# Designing a minibinder against methyltransferase H

An arginine projects from a helix of the target, ribosomal RNA large subunit methyltransferase H from Verrucomicrobiota, beside a patch of tyrosines, valines and leucines. A helical minibinder of 91 residues is modelled against this site. All structures and outcomes here are computed, so they are plausible but untested by experiment.

Target sequence: MRWRIVAVGKPRLSYARDGIDEYLARLRNFGTIEVETVKASTQDKEGKALLEKSEGCFRLVMDERGKMFTSRAFSTELEKIELHPKKPCALIVGGADGLIPAVREKADLIWSLTTGTLQHELALVVALEQIYRACTIKAGLPYHRD

Starting binder: DDEEDEEFEREIEELEREAWRSPERNAAMLTAFLFLAAIILRAYRRGEGISPDQLEGARLMKRIARRLYQESPDEIFLRAYFILRRLAELA

Computed backbone of the complex, before any changes:
């Protein structure tokens, strides 16, 4: 599976940066991952850049209004996305102030990690862990051998 | 003191593995939290201290673990809460 991580700003929080780097390294065992950084600015400029950098991708948009999944259900969703192998999946992560409606309107799937708000850098770490977990489920690794 | 910190790190790693194996979404999410907690503790053990950003992260994750416990009183959320509280207290 080909991933594109399209996120506003580089990780500024040291603990989040280390977490992101580790999960990206683990995910590279399952496919290709590219990271596209959008400069932090106004919501409108961020939204336009997020859409531009995800052009031609399946857009998986992180938003608290999105759908929540169990780990197995999310693994199934990713498998469905893989059945359309002609475009990469873009994980789209907004900045501190969130996303403009245009980004949500152009999403192929809107994903929520939990009830309530997560800081956007923590949200990215959690999202990458959830994607990694789903990949291990699909591969039949020890976590899901039963 | 150093022995206590080493045991604390093992406690975090053990709970991370439990969260990793959990079929329940909210408990599984703790995997990321406990991984980050271990990173923060390792930096502290290297003499780097706990930065304001790391402290805010630990406090945020602690608040989330508390909320998860209040929604579903599984012991894993309570254990994660106390780990994150203890981590924040090292600051």
């Amino acid at each position: 599976m080909r991933w594109r991580i399209v996120a506003v700003g580089k990780p500024r929080l040291s603990y989040a940066r280390d977490g992101i780097d580790e999960y990206l390294a683990r995910l590279r065992n399952f496919g290709t991952i590219e990271v596209e950084t959008v400069k932090a600015s106004t919501q409108d400029k961020e939204g336009k850049a997020l859409l531009e950098k995800s052009e031609g991708c399946f857009r998986l948009v992180m938003d608290e209004r999105g759908k929540m999944f169990t780990s197995r259900a999310f693994s199934t969703e990713l498998e469905k996305i893989e059945l359309h192998p002609k475009k990469p999946c873009a994980l789209i992560v907004g900045g501190a102030d969130g996303l403009i409606p245009a980004v949500r309107e152009k999403a192929d799937l809107i994903w929520s990690l939990t009830t309530g708000t997560l800081q956007h850098e923590l949200a990215l770490v959690v999202a990458l862990e959830q994607i990694y977990r789903a990949c291990t489920i699909k591969a039949g690794l020890p976590y899901h051998r039963d | 003191d150093d022995e206590e910190d080493e045991e604390f790190e093992r406690e975090i790693e053990e709970l991370e593995r439990e969260a990793w194996r959990s079929p329940e979404r909210n408990a599984a999410m703790l995997t990321a939290f406990l991984f980050l907690a271990a990173i923060i503790l390792r930096a502290y053990r290297r003499g780097e201290g706990i930065s304001p950003d790391q402290l805010e992260g630990a406090r945020l994750m602690k608040r989330i673990a508390r909320r998860l416990y209040q929604e579903s009183p599984d012991e894993i959320f309570l254990r994660a809460y106390f780990i994150l509280r203890r981590l924040a207290e090292l600051a």

Each variant is compared with the template, the best design so far. Substitutions are always in the binder, and target residues are marked as such.

## 1. F35V

Problem: F35, in helix 2, lies against target G19, E22 and Y23. How does valine fare there?

Solution: The predicted loss is large, and the template stays. No reliable pose emerges. Valine, short and branched near the backbone, probably cannot reach across to the target helix.

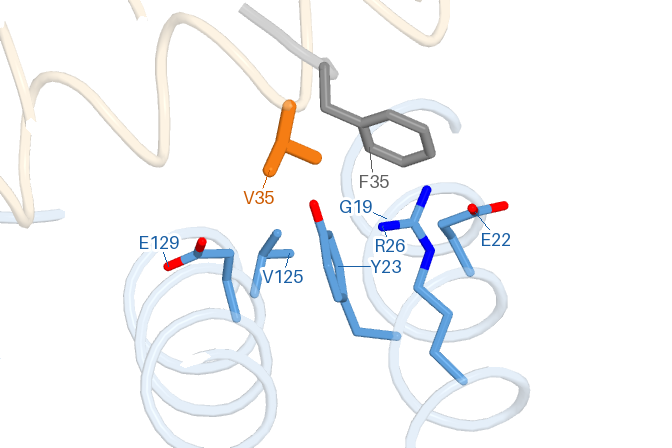
F35V near target G19, E22 and Y23, with the old side chain gray, the new one orange and target residues blue. Dashes in these pictures mark polar contacts in a single prediction; the text goes by what most predictions agree on, which may be fewer bonds.

## 2. A28S/Q54E

Problem: A28, in helix 2, touches target R133 and hydrogen-bonds to it through the backbone. Q54, in helix 3, grazes target S14 and Y15. What do serine and glutamate do?

Solution: The variant comes out ahead in the prediction and becomes the template. S28 keeps the backbone bond without the packing, while E54 settles against target Y15. Either substitution could be responsible.

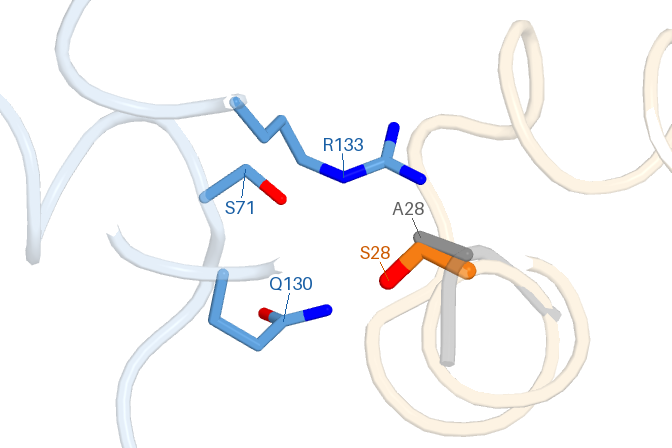
A28S with target S71, Q130 and R133.

## 3. P23E/M29K

Problem: Loop residue P23 rests on target R145, and M29, in helix 2, on target T114 and V126. What happens when both become charged?

Solution: The pair is predicted to be deleterious and is dropped. E23 forms a salt bridge with target R72. K29 keeps methionine's partners and adds target L113, hydrogen-bonding to its backbone. Partly burying lysine's charge may cost more than these contacts repay.

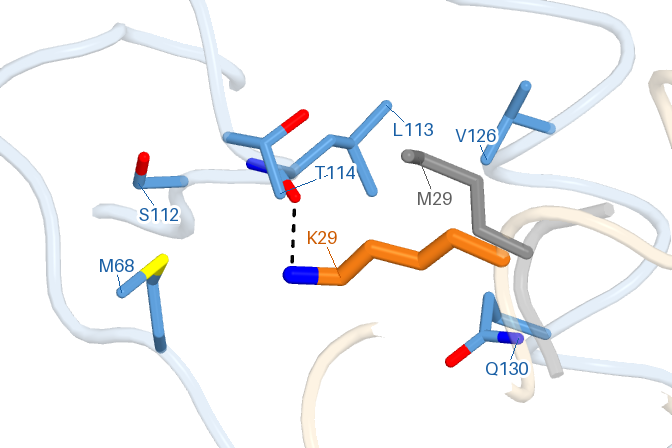
M29K with target L113, T114 and V126.

## 4. A19Q/P23W

Problem: A19, in helix 1, only brushes target R133, while P23 meets target R145. How do larger side chains fare?

Solution: This variant falls far behind in the prediction and is discarded. It has no dependable pose, so contacts cannot reveal which substitution is at fault.

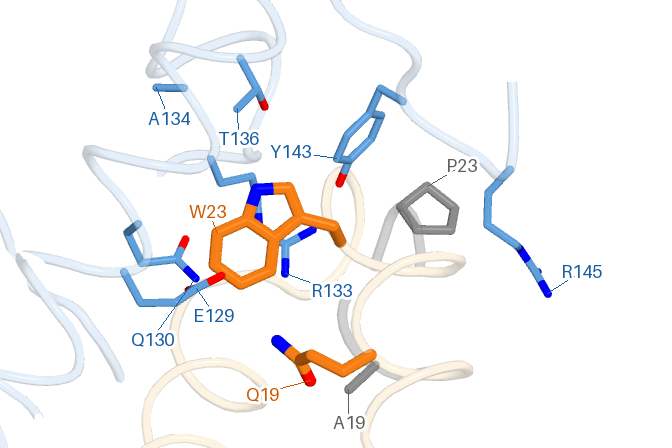
A19Q/P23W laid onto the earlier design's pose, near target R133, Y143 and R145.

## 5. M29S/F35V

Problem: M29 covers target T114 and V126, and F35 covers target G19, E22 and Y23. What follows from shrinking both?

Solution: The change is predicted to be severely damaging, and the template stands. The binder cannot be placed with confidence. F35V did the same alone, so the effect of M29S is unknown.

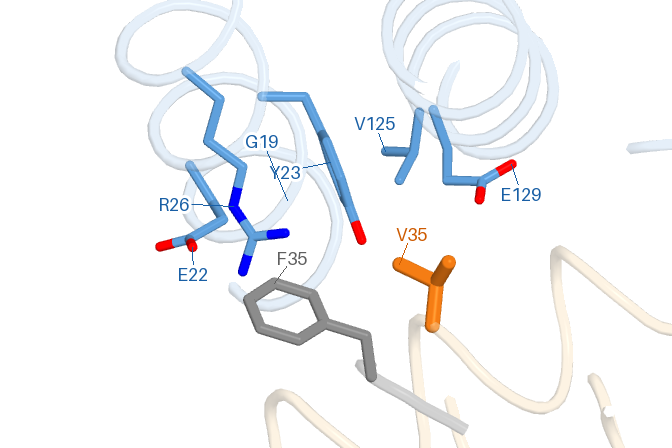
F35V with target G19, E22 and Y23.

## 6. W20R/R21E

Problem: In helix 1, W20 nestles against target Y132, R133 and T136, with a backbone hydrogen bond to that arginine. R21 hardly reaches target H144 and R145. How does the substituted pair compare?

Solution: It comes out behind in the prediction and is not kept. E21 gains a salt bridge with target R145. R20 retains the backbone bond but packs only against target Y143. Losing tryptophan's broad ring probably outweighs the new charge pair.

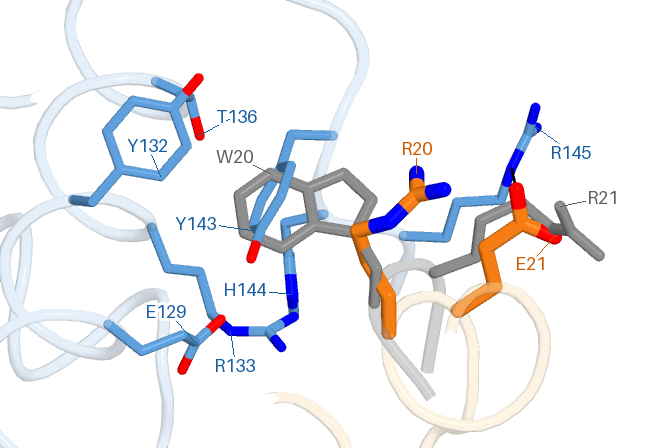
W20R/R21E with target Y132, R133, Y143 and R145.

## 7. L36V/E54S

Problem: L36, in helix 2, spans target Y15 and V125, and E54 leans on the same tyrosine. What does shortening both do?

Solution: A large predicted loss leaves the template unchanged. V36 touches target Y15 but no longer V125, and S54 makes only faint contact. A gap may open in the hydrophobic core of the interface, though the two effects are not separated here.

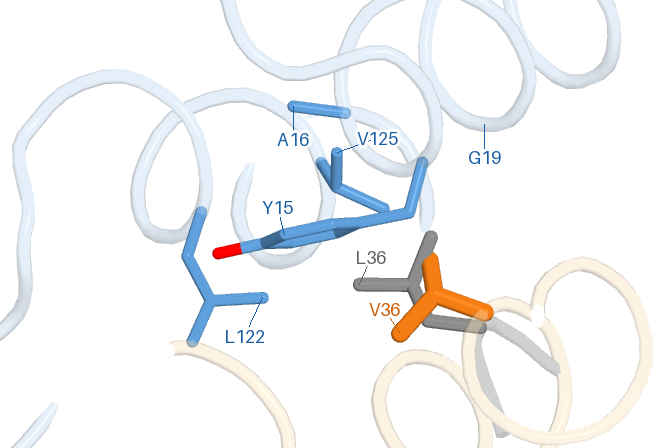
L36V with target Y15 and V125.

## 8. R25S/L36M

Problem: Loop residue R25 lies on target M68 and F69, and L36 on target Y15 and V125. What comes of serine and methionine?

Solution: The pair is predicted to be neutral, so the template stays. S25 hydrogen-bonds to the backbone of target F69 and touches target T70. M36 keeps leucine's partners and adds target L122. Meanwhile, F33 and M61 leave target L122, and F35 leaves target Y23, so gains and losses may cancel.

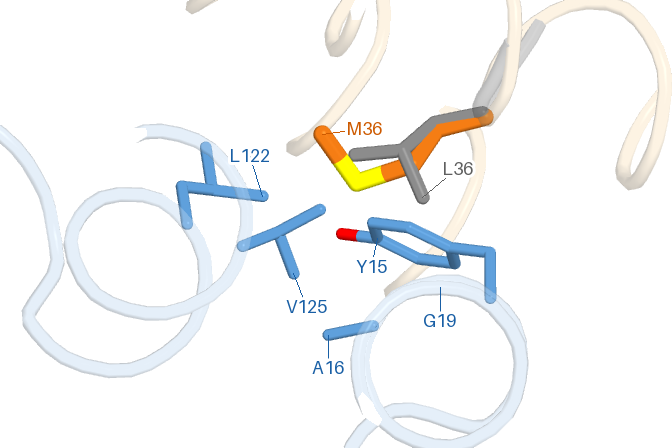
L36M with target Y15, L122 and V125.

## 9. L36V

Problem: L36 bridges target Y15 and V125. What does valine do on its own?

Solution: It is predicted to be deleterious and is set aside. Contact with target V125 again disappears, although A19 gains a backbone hydrogen bond to target R133. Position 36 seems to need enough length to reach both target helices.

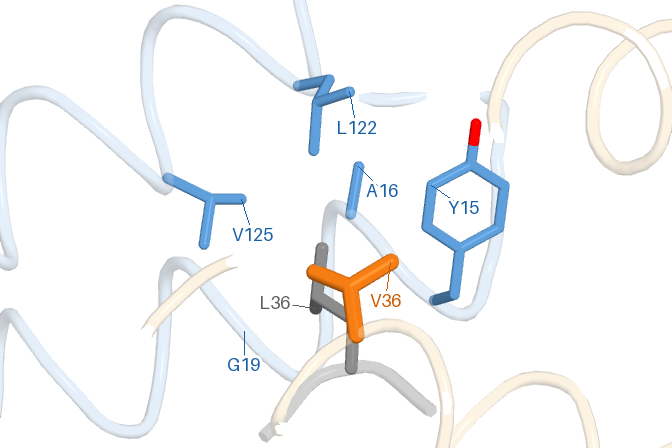
L36V with target Y15, L122 and V125.

## 10. L60E

Problem: L60, in helix 3, sits against target L122. How does a charged side chain fare here?

Solution: Glutamate is predicted to be beneficial and enters the template. E60 still touches target L122 and adds a hydrogen bond to the backbone of target Q119. Its methylene groups probably preserve some packing while its carboxylate satisfies an exposed backbone amide.

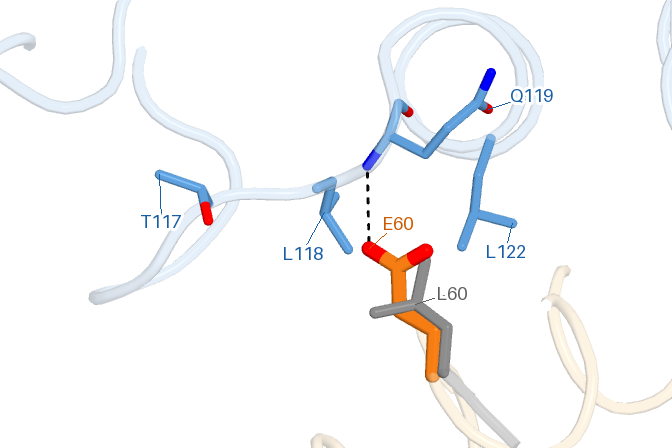
L60E with target Q119 and L122.

## 11. A19R/E71H

Problem: The backbone of A19 now hydrogen-bonds to target R133, and E71, in helix 3, bonds to target T115. What do arginine and histidine bring?

Solution: They bring a large predicted loss and are dropped. R19 reaches target R145 and the backbone of target Y143, but sits close to the positive target R133. H71 has no lasting contact. Although S28 gains a bond to target S71, W20 loses target Y132 and R133. Repulsion, a disturbed tryptophan and the missing E71 bond may all contribute.

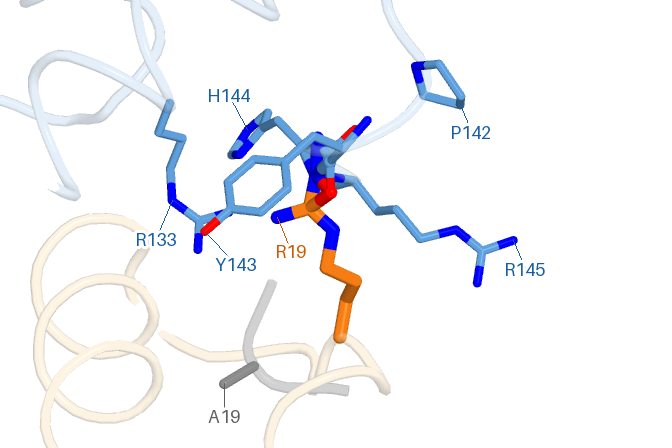
A19R with target R133, Y143 and R145.

## 12. P23E/F35L

Problem: P23 has no stable partner in this template, while F35 meets target G19, E22 and Y23. Where do glutamate and leucine leave the design?

Solution: It comes out ahead in the prediction, and both substitutions are carried forward. L35 touches only target Y23, and E23 lies near the like-charged target D146. A32 gains target V125, while R25, M61 and I64 lose contacts. These changes do not readily explain the gain, though leucine might let helix 2 seat differently.

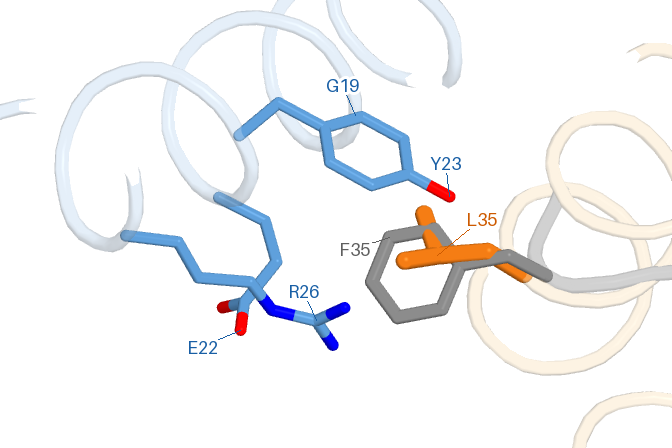
F35L with target G19, E22, Y23 and R26.

## 13. E23R/T31I

Problem: E23 is near target D146. T31, in helix 2, touches target E129 and hydrogen-bonds to target R133. What results from reversing the charge and replacing the hydroxyl?

Solution: The combination is predicted to be strongly deleterious, and the template holds. R23 rests on target D146, while I31 keeps target E129 but loses the hydrogen bond. That missing bond is the likelier cause, although it is not isolated.

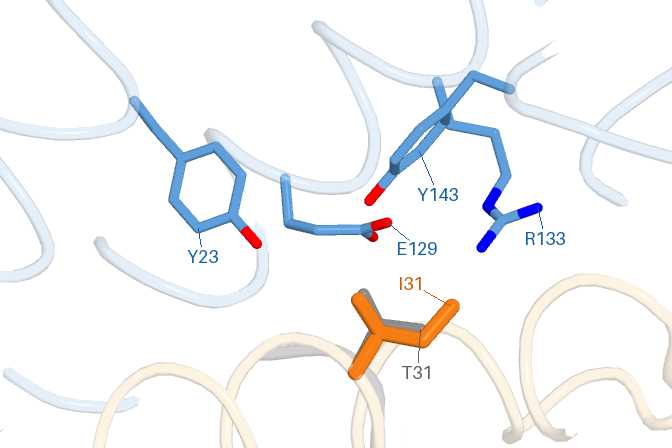
T31I with target E129 and R133.

## 14. W20Y/L36F

Problem: W20 contacts target Y132, R133, T136 and Y143, and L36 contacts target Y15 and V125. How do these aromatic replacements perform?

Solution: The prediction puts them far behind, and neither is kept. Y20 hydrogen-bonds to target T136 and the backbone of target Y143, but loses target Y132. F36 adds target A16 and L122, and that leucine trades binder E60 for F33 and M61. The smaller ring at 20 may cover too little, or the larger side chain at 36 may crowd its site.

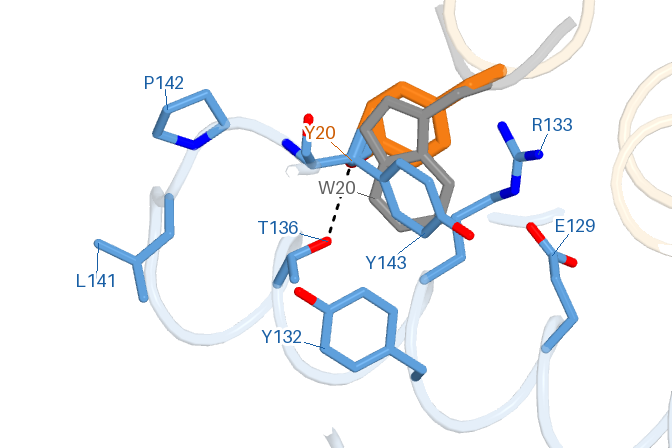
W20Y with target Y132, R133, T136 and Y143.

## 15. W20Q/E23H

Problem: W20 occupies the same patch around target R133, and E23 neighbours target D146. What is the effect of glutamine and histidine?

Solution: The result is a predicted loss, so the template remains. Q20 keeps the backbone bond but packs only against target Y143. H23 skims the target's tail, and R21 picks up target R145. Reduced coverage at position 20 is again a plausible cause.

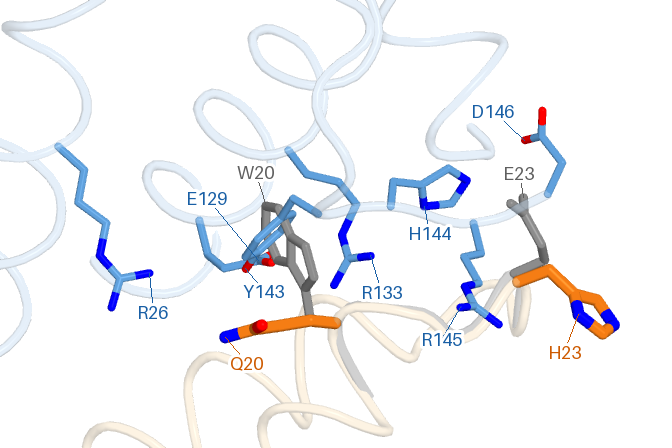
W20Q/E23H with target R133, Y143, R145 and D146.

## 16. E60I/E71P

Problem: E60 touches target L122 and bonds to the backbone of target Q119, while E71 bonds to target T115. What if both become nonpolar?

Solution: This is predicted to be highly damaging and is not adopted. No trustworthy pose results. Neither new side chain can hydrogen-bond, and proline may also distort helix 3.

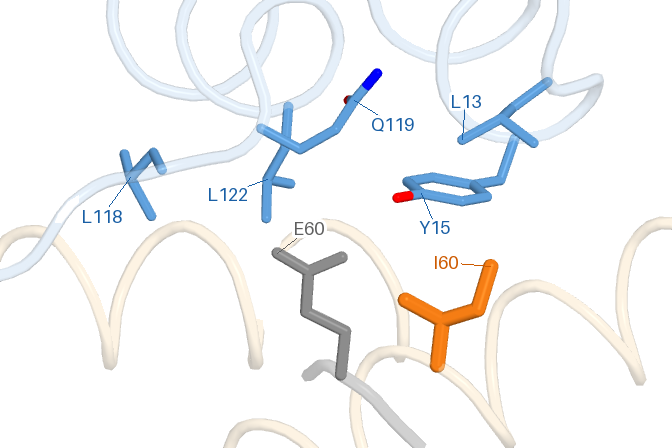
E60I with target L118, Q119 and L122.

## 17. E54S/Y81A

Problem: E54 lies against target Y15, while Y81, in helix 4, has no consistent target contact. How does trimming both turn out?

Solution: The pair is predicted to be advantageous and joins the template. S54 only grazes target Y15, and A81 has no steady partner. F33 and M61 regain target L122, while A32 loses target V125 and E60 loses target Q119 and L122. The contacts give no clear explanation, but the binder's own helices may repack.

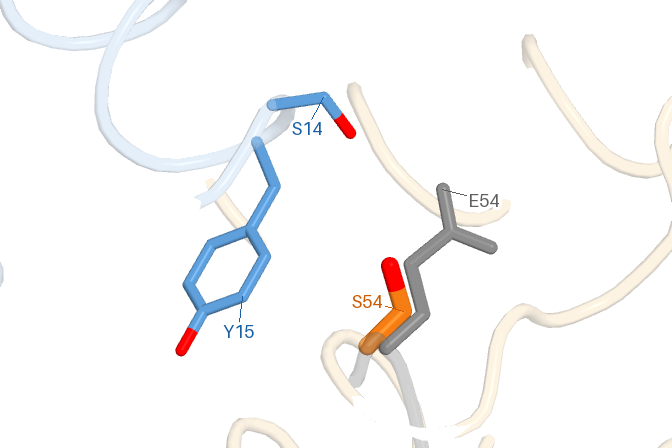
E54S with target S14 and Y15.

## What this target wants

The best design is variant 17, which carries P23E/A28S/F35L/Q54S/L60E/Y81A relative to the start. It comes out far ahead of the starting binder in the prediction, with a confidently modelled interface.

Final binder: DDEEDEEFEREIEELEREAWRSEERNASMLTAFLLLAAIILRAYRRGEGISPDSLEGAREMKRIARRLYQESPDEIFLRAAFILRRLAELA

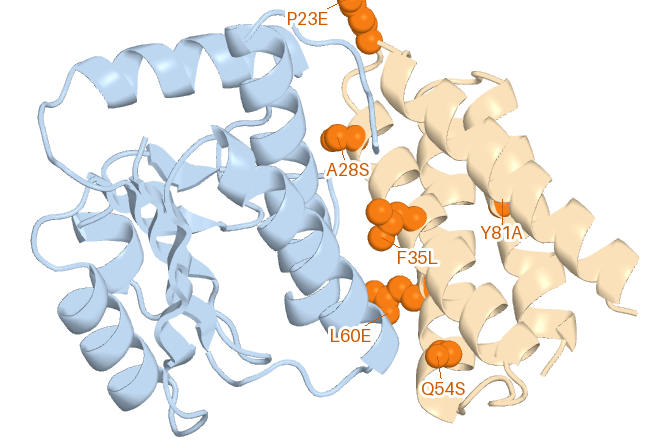
The final complex, with the target pale blue, the binder pale orange and side chains that differ from the start as orange spheres.

The predictions favor a hydrophobic face on helix 2: M29 and A32 against target V126, leucine at 35 against target Y23, and leucine or perhaps methionine at 36 spanning target Y15 and V125. Around target R133, they favor a broad tryptophan at 20 and a hydrogen-bonding threonine at 31, though both were replaced only in paired substitutions.

Polar side chains suit the edges. In the final model, E23 pairs with target R72, S28 bonds to target Q130, and R67 and E71 bond to target T115. Glutamate is favored over leucine at 60, even though its hydrogen bond does not persist.

The clearest thing to avoid is valine at 35 or 36. Paired substitutions also caution against positive charge at 19 or 29, phenylalanine at 36 and proline at 71. New polar contacts did not rescue the variants that gave up tryptophan's packing.